The target is the insertion element IS150 protein InsJ-like helix-turn-helix domain-containing protein, from bacteria.

Target sequence: MGRKPYHTPDDKMNIVLSVLRGETSQTDIARRLELSQTTIAKWQKQFLESGREGLARGENAKSEATKREEELTDKVDELTTALGEAYAELRVWRKKGGLYSPRTRS

Starting minibinder sequence: HNDDAEEERRRIIRILRRIRRRHRRLRREIRNHIRPVKKMLDDSDDDGYRRHFRKIIIIPKIALAIASANLDIANSLLDIDLN

In silico complex, binder last:
């Protein structure tokens, strides 16, 4: 009838742990809380995926989004360096080869 | 010789054009990376998830700003100094 009740992260964790320990099922806890089973399944998936990443701490086990972000950042760094190098070469060329400047020579 | 200096100019132009092309692609890739995260941020009404999404979008937004500024620089160099 109204908006769904808010569950704190601690609430979600305790609900997921009770399902994982076999104390209840996703269907039963969803019914008791007036939530969909899909919602409980989503919380369980999020919990397990984050737990896996935590257990792999220091092991480069990163989410797909984090890996993509790192790739994009590395490409920005690479292309920034390449642009700076090209600009430095342009400055040297202009200093040496003023004869190719658009200005008329005397 | 003038031929050597002109060849160097052409090489620099080719490098800058490649850098410009790669920056255009990179800017598109960053925008595509940001779009779904921004949608999740807009759709979420859980304050914990909203804070999380705001944090993970900061670095890509900075990368987007840098790529855009570099593209402006490359365009300027190609339009003013080498044409």
């Amino acid at each position: 009838m109204g908006r769904k009740p808010y569950h704190t992260p601690d609430d979600k964790m305790n609900i997921v742990l009770s399902v994982l320990r076999g104390e209840t099922s996703q269907t039963d806890i969803a019914r008791r809380l007036e939530l969909s089973q899909t919602t409980i399944a989503k919380w369980q998936k999020q919990f397990l995926e984050s737990g896996r990443e935590g257990l792999a701490r220091g092991e480069n086990a990163k989410s797909e989004a984090t890996k993509r972000e790192e790739e994009l950042t590395d490409k920005v760094d690479e292309l920034t360096t390449a642009l700076g190098e090209a600009y430095a070469e342009l400055r040297v060329w202009r200093k040496k080869g003023g004869l190719y400047s658009p200005r008329t020579r005397s | 010789h003038n031929d050597d200096a002109e060849e160097e100019r052409r090489r620099i132009i080719r490098i800058l054009r490649r850098i410009r092309r790669r920056h255009r692609r990179l800017r598109r890739e960053i925008r595509n990376h940001i779009r779904p995260v921004k949608k999740m941020l807009d759709d979420s009404d859980d304050d914990g998830y909203r804070r999380h999404f705001r944090k993970i979008i900061i670095i890509p937004k900075i990368a987007l700003a840098i790529a855009s500024a570099n593209l402006d620089i490359a365009n300027s160099l190609l339009d003013i100094d080498l044409n």

All structures and effects described here are computational predictions, assessed at the binding interface rather than measured.

## Candidate 1: R11P

What the R11P variant does to predicted binding, relative to the starting design, is reduce it. R11, in the binder's first helix, forms a salt bridge with target E89. Proline removes that charge and may distort the helix here, and the variant cannot be placed reliably on the target. The starting design remains the reference, the best design so far.

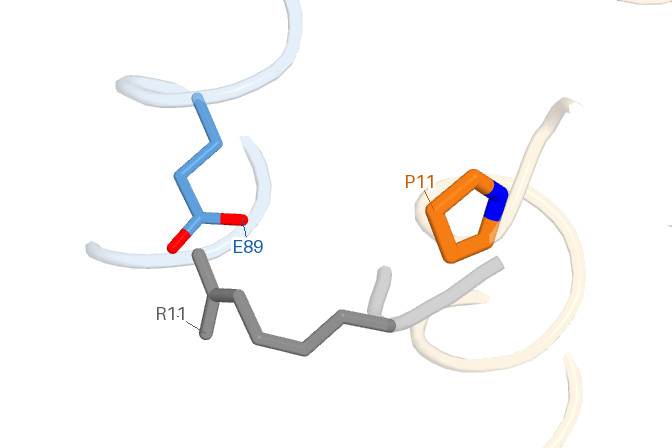
R11P beside target E89, with the old side chain in gray, the new one in orange and the target in blue. These views use one predicted model apiece and draw its polar contacts as dashes; some don't hold up in repeat predictions, and the text doesn't count them.

## Candidate 2: D81L

Where D81L is made, this binder's predicted affinity climbs. Near the end of the second helix, aspartate pairs with target R94, whereas leucine rests against target L90 and W93. Binder L77 also reaches target L90, while binder I12 and L82 lose touch with it. Covering this hydrophobic patch seems to be worth more than the salt bridge. D81L enters the reference.

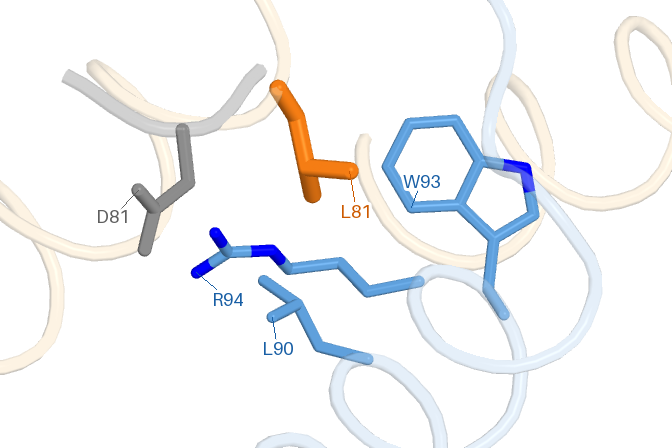
D81L with target L90, W93 and R94.

## Candidate 3: N70D

When N70D is introduced, the modelled complex is weaker. Both side chains at this second-helix position hydrogen-bond to target T80 and touch target L83, so the cost may come from putting a charge beside a hydrophobic surface. Among other shifts, binder R22 loses its salt bridge to target E78. The reference keeps asparagine.

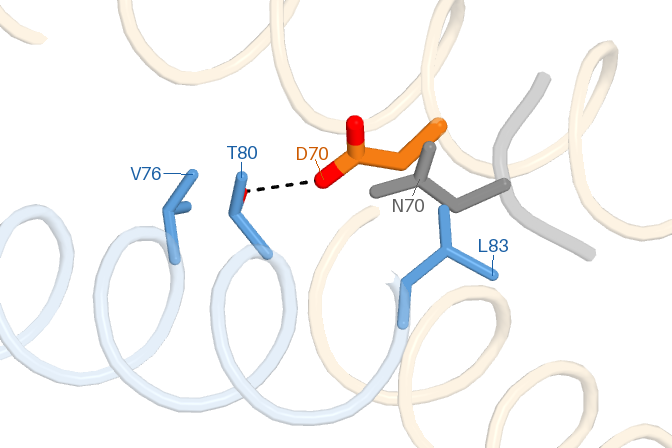
N70D with target V76, T80 and L83.

## Candidate 4: R9W/I73M

The predicted binding outcome for R9W/I73M, compared with the reference, is a large loss. In the first helix, W9 keeps arginine's contact with target W93 and adds target P102. In the second, M73 keeps target L83 and adds target Y87. These extra contacts do not explain the loss, and neither substitution can be blamed alone. Both are dropped.

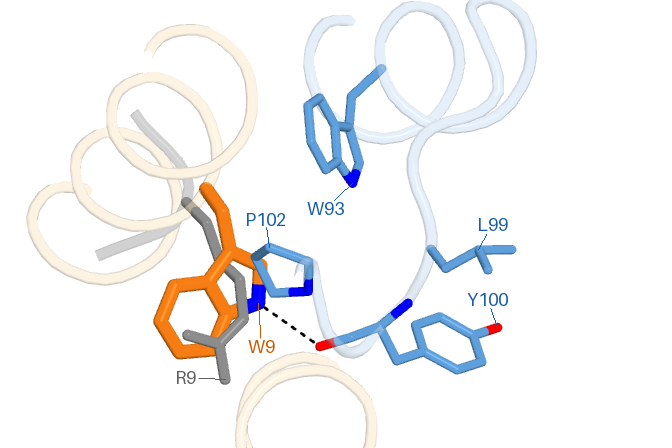
R9W with target W93, L99, Y100 and P102.

## Candidate 5: E8Q/M40L

Once E8Q/M40L is made, the computed interaction is about as strong as in the reference. Both positions lie in the first helix. Glutamine leans on target W93 as glutamate does, suggesting that this contact needs no charge, and neither residue at position 40 touches the target consistently. The reference is unchanged.

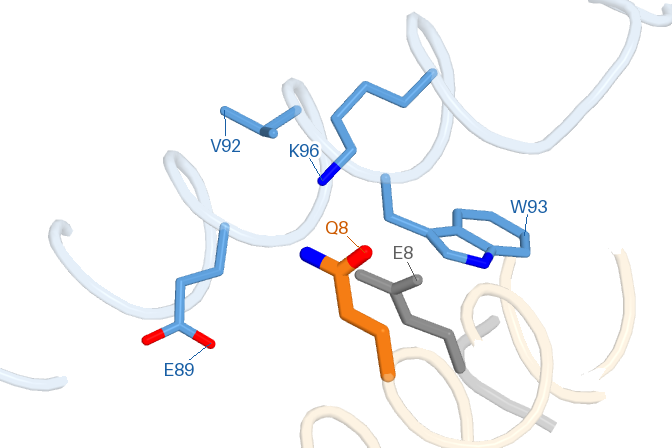
E8Q with target E89, V92, W93 and K96.

## Candidate 6: L26I/L77E

What L26I/L77E does to predicted binding is reduce it sharply, leaving no dependable model of the complex. In the reference, first-helix L26 nestles among target L72, K75, V76 and L79, while second-helix L77 covers target Y87 and L90. Isoleucine's branching may fit the former site poorly, and glutamate brings charge to the hydrophobic latter one. Either could be responsible, and neither is kept.

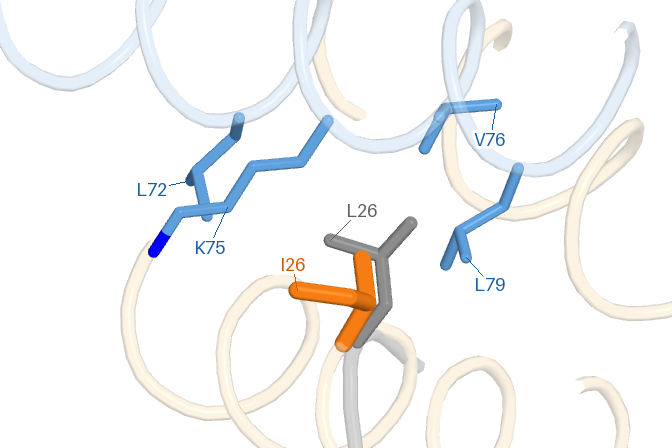
L26I with target L72, K75, V76 and L79.

## Candidate 7: I12R/R22V

Where I12R/R22V is made, expected affinity falls steeply. In the reference's first helix, I12 lies against target E89 and W93, and R22 pairs with target E78 while touching target L79. The substitutions replace a compact hydrophobic side chain with a long charged one and remove the charge behind a salt bridge. Both could hurt, but the variant's placement is too uncertain to say how. The reference stands.

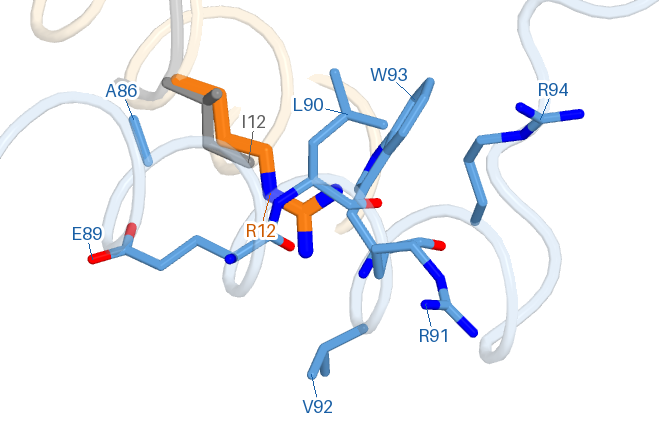
I12R, overlaid on the reference pose, with target residues including E89, L90 and W93.

## Candidate 8: I19M

When I19M is introduced, the predicted complex is far weaker. I19, in the first helix, sits against target A82 and L83, and no trustworthy arrangement emerges with methionine. Although also hydrophobic, methionine is longer and more flexible, so this site probably selects for shape as well. Isoleucine stays.

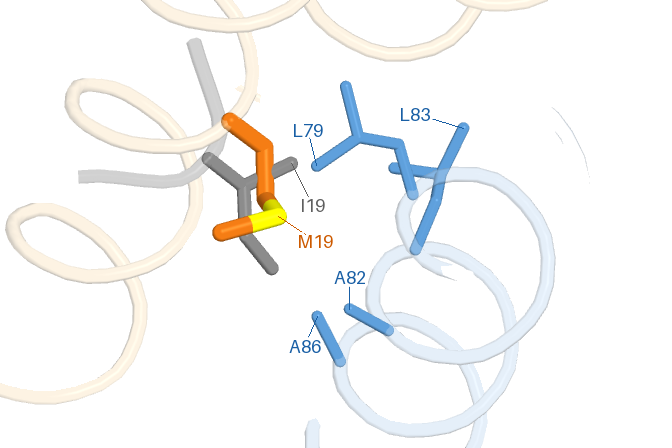
I19M with target L79, A82, L83 and A86.

## Candidate 9: P60L

The computed binding outcome for P60L, set against the reference, is a gain. Proline and leucine both touch target E69 from the second helix. The new contacts arise elsewhere: binder H33 hydrogen-bonds to the backbone of target A65, and binder Y49 meets target G58 and bonds to the backbone of target E59. Leucine restores a backbone NH group, which may let the helix settle better along the target. P60L joins D81L in the reference.

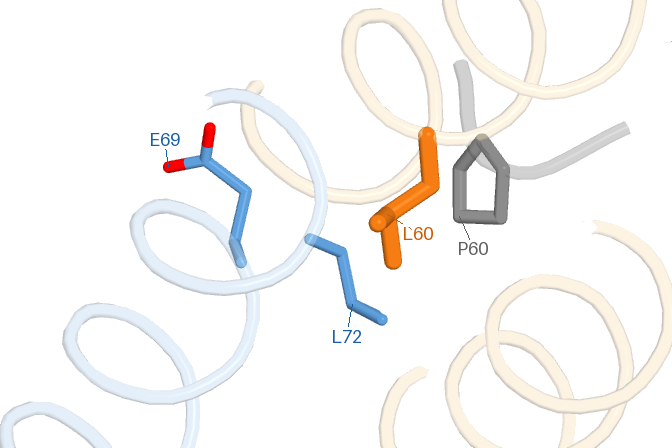
P60L with target E69 and L72.

## Candidate 10: L26R/Y49F

Once L26R/Y49F is made, the modelled interaction is undermined. Binder R26 gives up leucine's contacts with target V76 and L79 and puts a positive charge near target K75. Salt bridges from binder R22 to target E78 and from binder E29 to target K75 also disappear. In the second helix, F49 retains tyrosine's packing but loses the hydrogen bonds to target E59. Repulsion and lost packing at position 26 are plausible causes, though the pair does not isolate them. Neither substitution is kept.

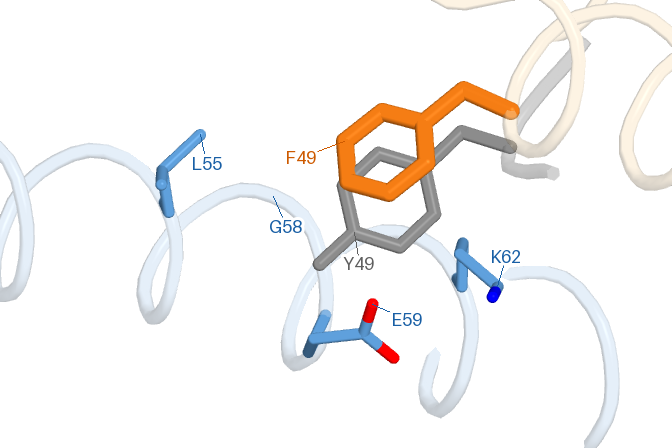
Y49F with target L55, G58, E59 and K62, the reference binder overlaid on the new pose.

## Candidate 11: H33E/L77M

What H33E/L77M does to predicted binding is essentially nothing. In the first helix, E33 trades histidine's hydrogen bond to the backbone of target A65 for a salt bridge with target R68, which binder E29 loses as a partner. Binder M77 still covers target Y87 and L90 and adds target A86. Gains and losses may cancel, and the reference stays as it is.

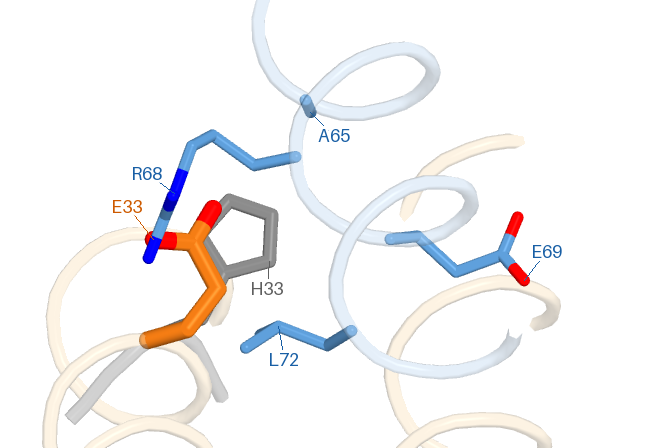
H33E with target A65, R68, E69 and L72.

## Candidate 12: E29D/I66S

Where E29D/I66S is made, computed affinity is roughly preserved. The shorter aspartate loses binder E29's salt bridges to target R68 and K75. In the second helix, serine only grazes target V76, where isoleucine makes firm contact. These interactions apparently contribute little, but the pair offers no advantage and is not carried forward.

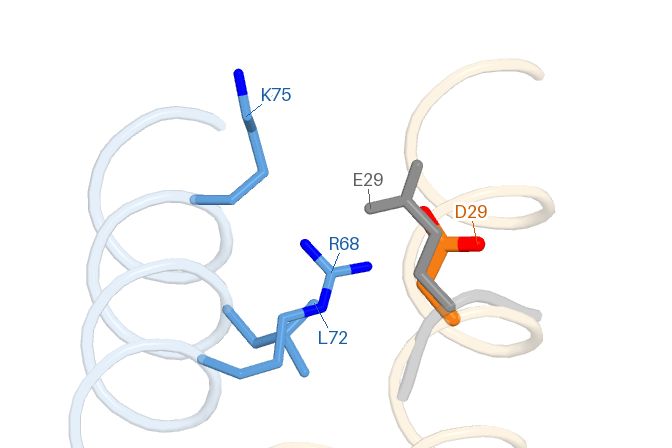
E29D with target R68, L72 and K75.

## Candidate 13: F53R/A74K

When F53R/A74K is introduced, the complex is predicted to be far weaker, and its geometry becomes uncertain. In the reference's second helix, F53 lies across target A61, K62 and A65, and A74 just brushes target L83. Arginine may be repelled by target K62, while lysine may be too large or too polar beside target L83. The two effects cannot be separated, and both substitutions are dropped.

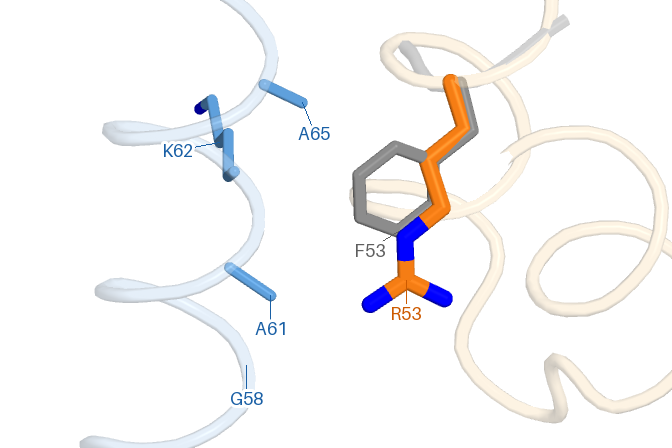
F53R, overlaid on the reference pose, with target G58, A61, K62 and A65.

## Candidate 14: E29P

The predicted binding outcome for E29P is a wash. The salt bridges to target R68 and K75 vanish again, while binder H33 gains contact with target E69 and binder L26 loses target L79. This single substitution strengthens the case that those bridges are dispensable, although the contacts do not explain why the helix tolerates proline here. The reference keeps E29.

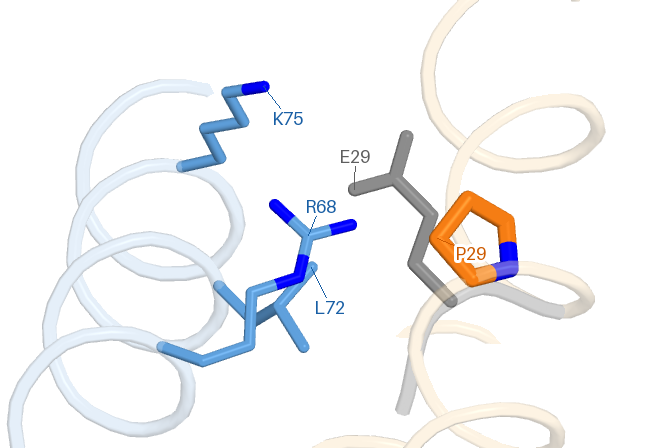
E29P with target R68, L72 and K75.

## Candidate 15: H23L/Y49G

Once H23L/Y49G is made, the modelled interaction is strengthened. In the first helix, L23 takes over histidine's contact with target L79, plausibly as a better hydrophobic match. Binder G49 abandons tyrosine's contacts with target G58 and E59 and scarcely reaches target K62, whose backbone gains a hydrogen bond from binder H52. Neither substitution can take sole credit, but the tyrosine appears unnecessary in this combination. Both enter the reference.

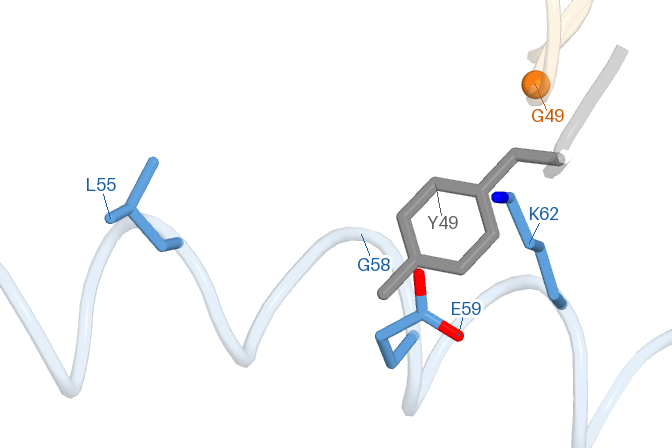
Y49G with target L55, G58, E59 and K62.

## Candidate 16: H52D

What H52D does to expected binding, relative to the new reference, is next to nothing. In the second helix, histidine hydrogen-bonds to target T66 and the backbone of target K62. Aspartate replaces these bonds with a salt bridge to that lysine, and binder F53 loses contact with target A61. The exchange seems about even, so H52 stays.

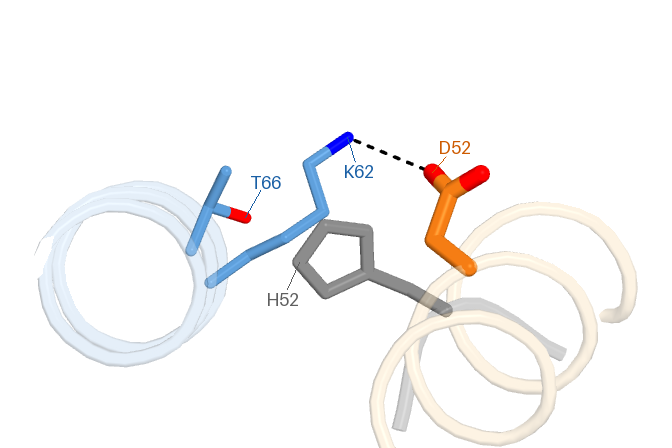
H52D with target K62 and T66.

## Candidate 17: L16F/L26R

Where L16F/L26R is made, predicted affinity drops. In the first helix, F16 extends leucine's contact with target A86 to target L83 and L90. Binder R26 again sits near the like charge of target K75, this time giving up target L72 and V76, and the salt bridges to target E78 and K75 disappear as in candidate 10. The repetition points toward L26R, although it is never tested alone. Neither substitution is kept.

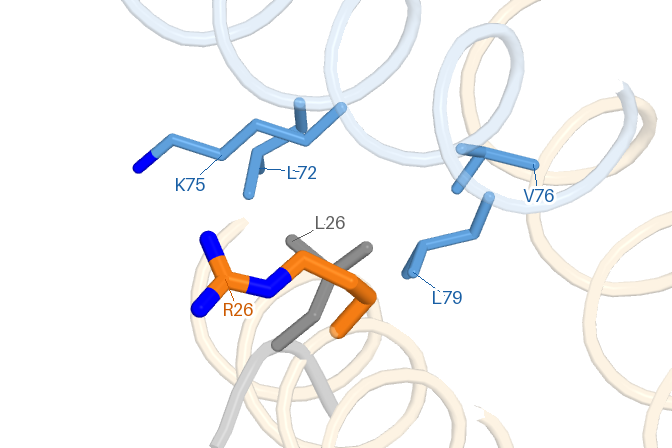
L26R with target L72, K75, V76 and L79.

## What the predictions favor

The best design overall is candidate 15, which carries H23L/Y49G/P60L/D81L and is predicted to bind far better than the starting design.

Final sequence: HNDDAEEERRRIIRILRRIRRRLRRLRREIRNHIRPVKKMLDDSDDDGGRRHFRKIIIILKIALAIASANLDIANSLLDILLN

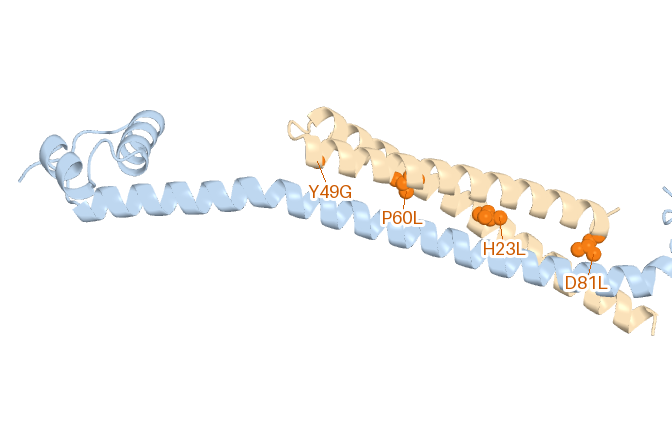
The final complex, with the target in pale blue, the binder in pale orange and side chains that differ from the start as orange spheres.

The predictions favor two binder helices that cover the target's long, largely hydrophobic helical face. In the first, I12 meets target L90 and W93, I19 meets target A82 and L83, and L23 and L26 cover target L72, V76 and L79. In the second, F53 lies over target A61 and A65, while I73, L77 and L81 follow the target from L83 to W93. The clearest preferences, each isolated by a single substitution, are for branched isoleucine at binder position 19, helix-friendly leucine at 60, neutral asparagine at 70 and hydrophobic leucine at 81.

Several polar contacts look negotiable. Binder position 29 can lose its salt bridges, and positions 33 and 52 can exchange hydrogen bonds for charge pairs. Binder R11 and R22 are prudent to retain opposite target E89 and E78, although their charges are never tested cleanly.

The predictions disfavor proline at binder position 11 and new charges facing hydrophobic parts of the target. That pattern appears at binder position 70 and, with the uncertainty of paired substitutions, at 12, 26, 53, 74 and 77. Extra contacts alone, as with R9W/I73M, promise no gain: the models favor nonpolar side chains whose shapes fit this surface.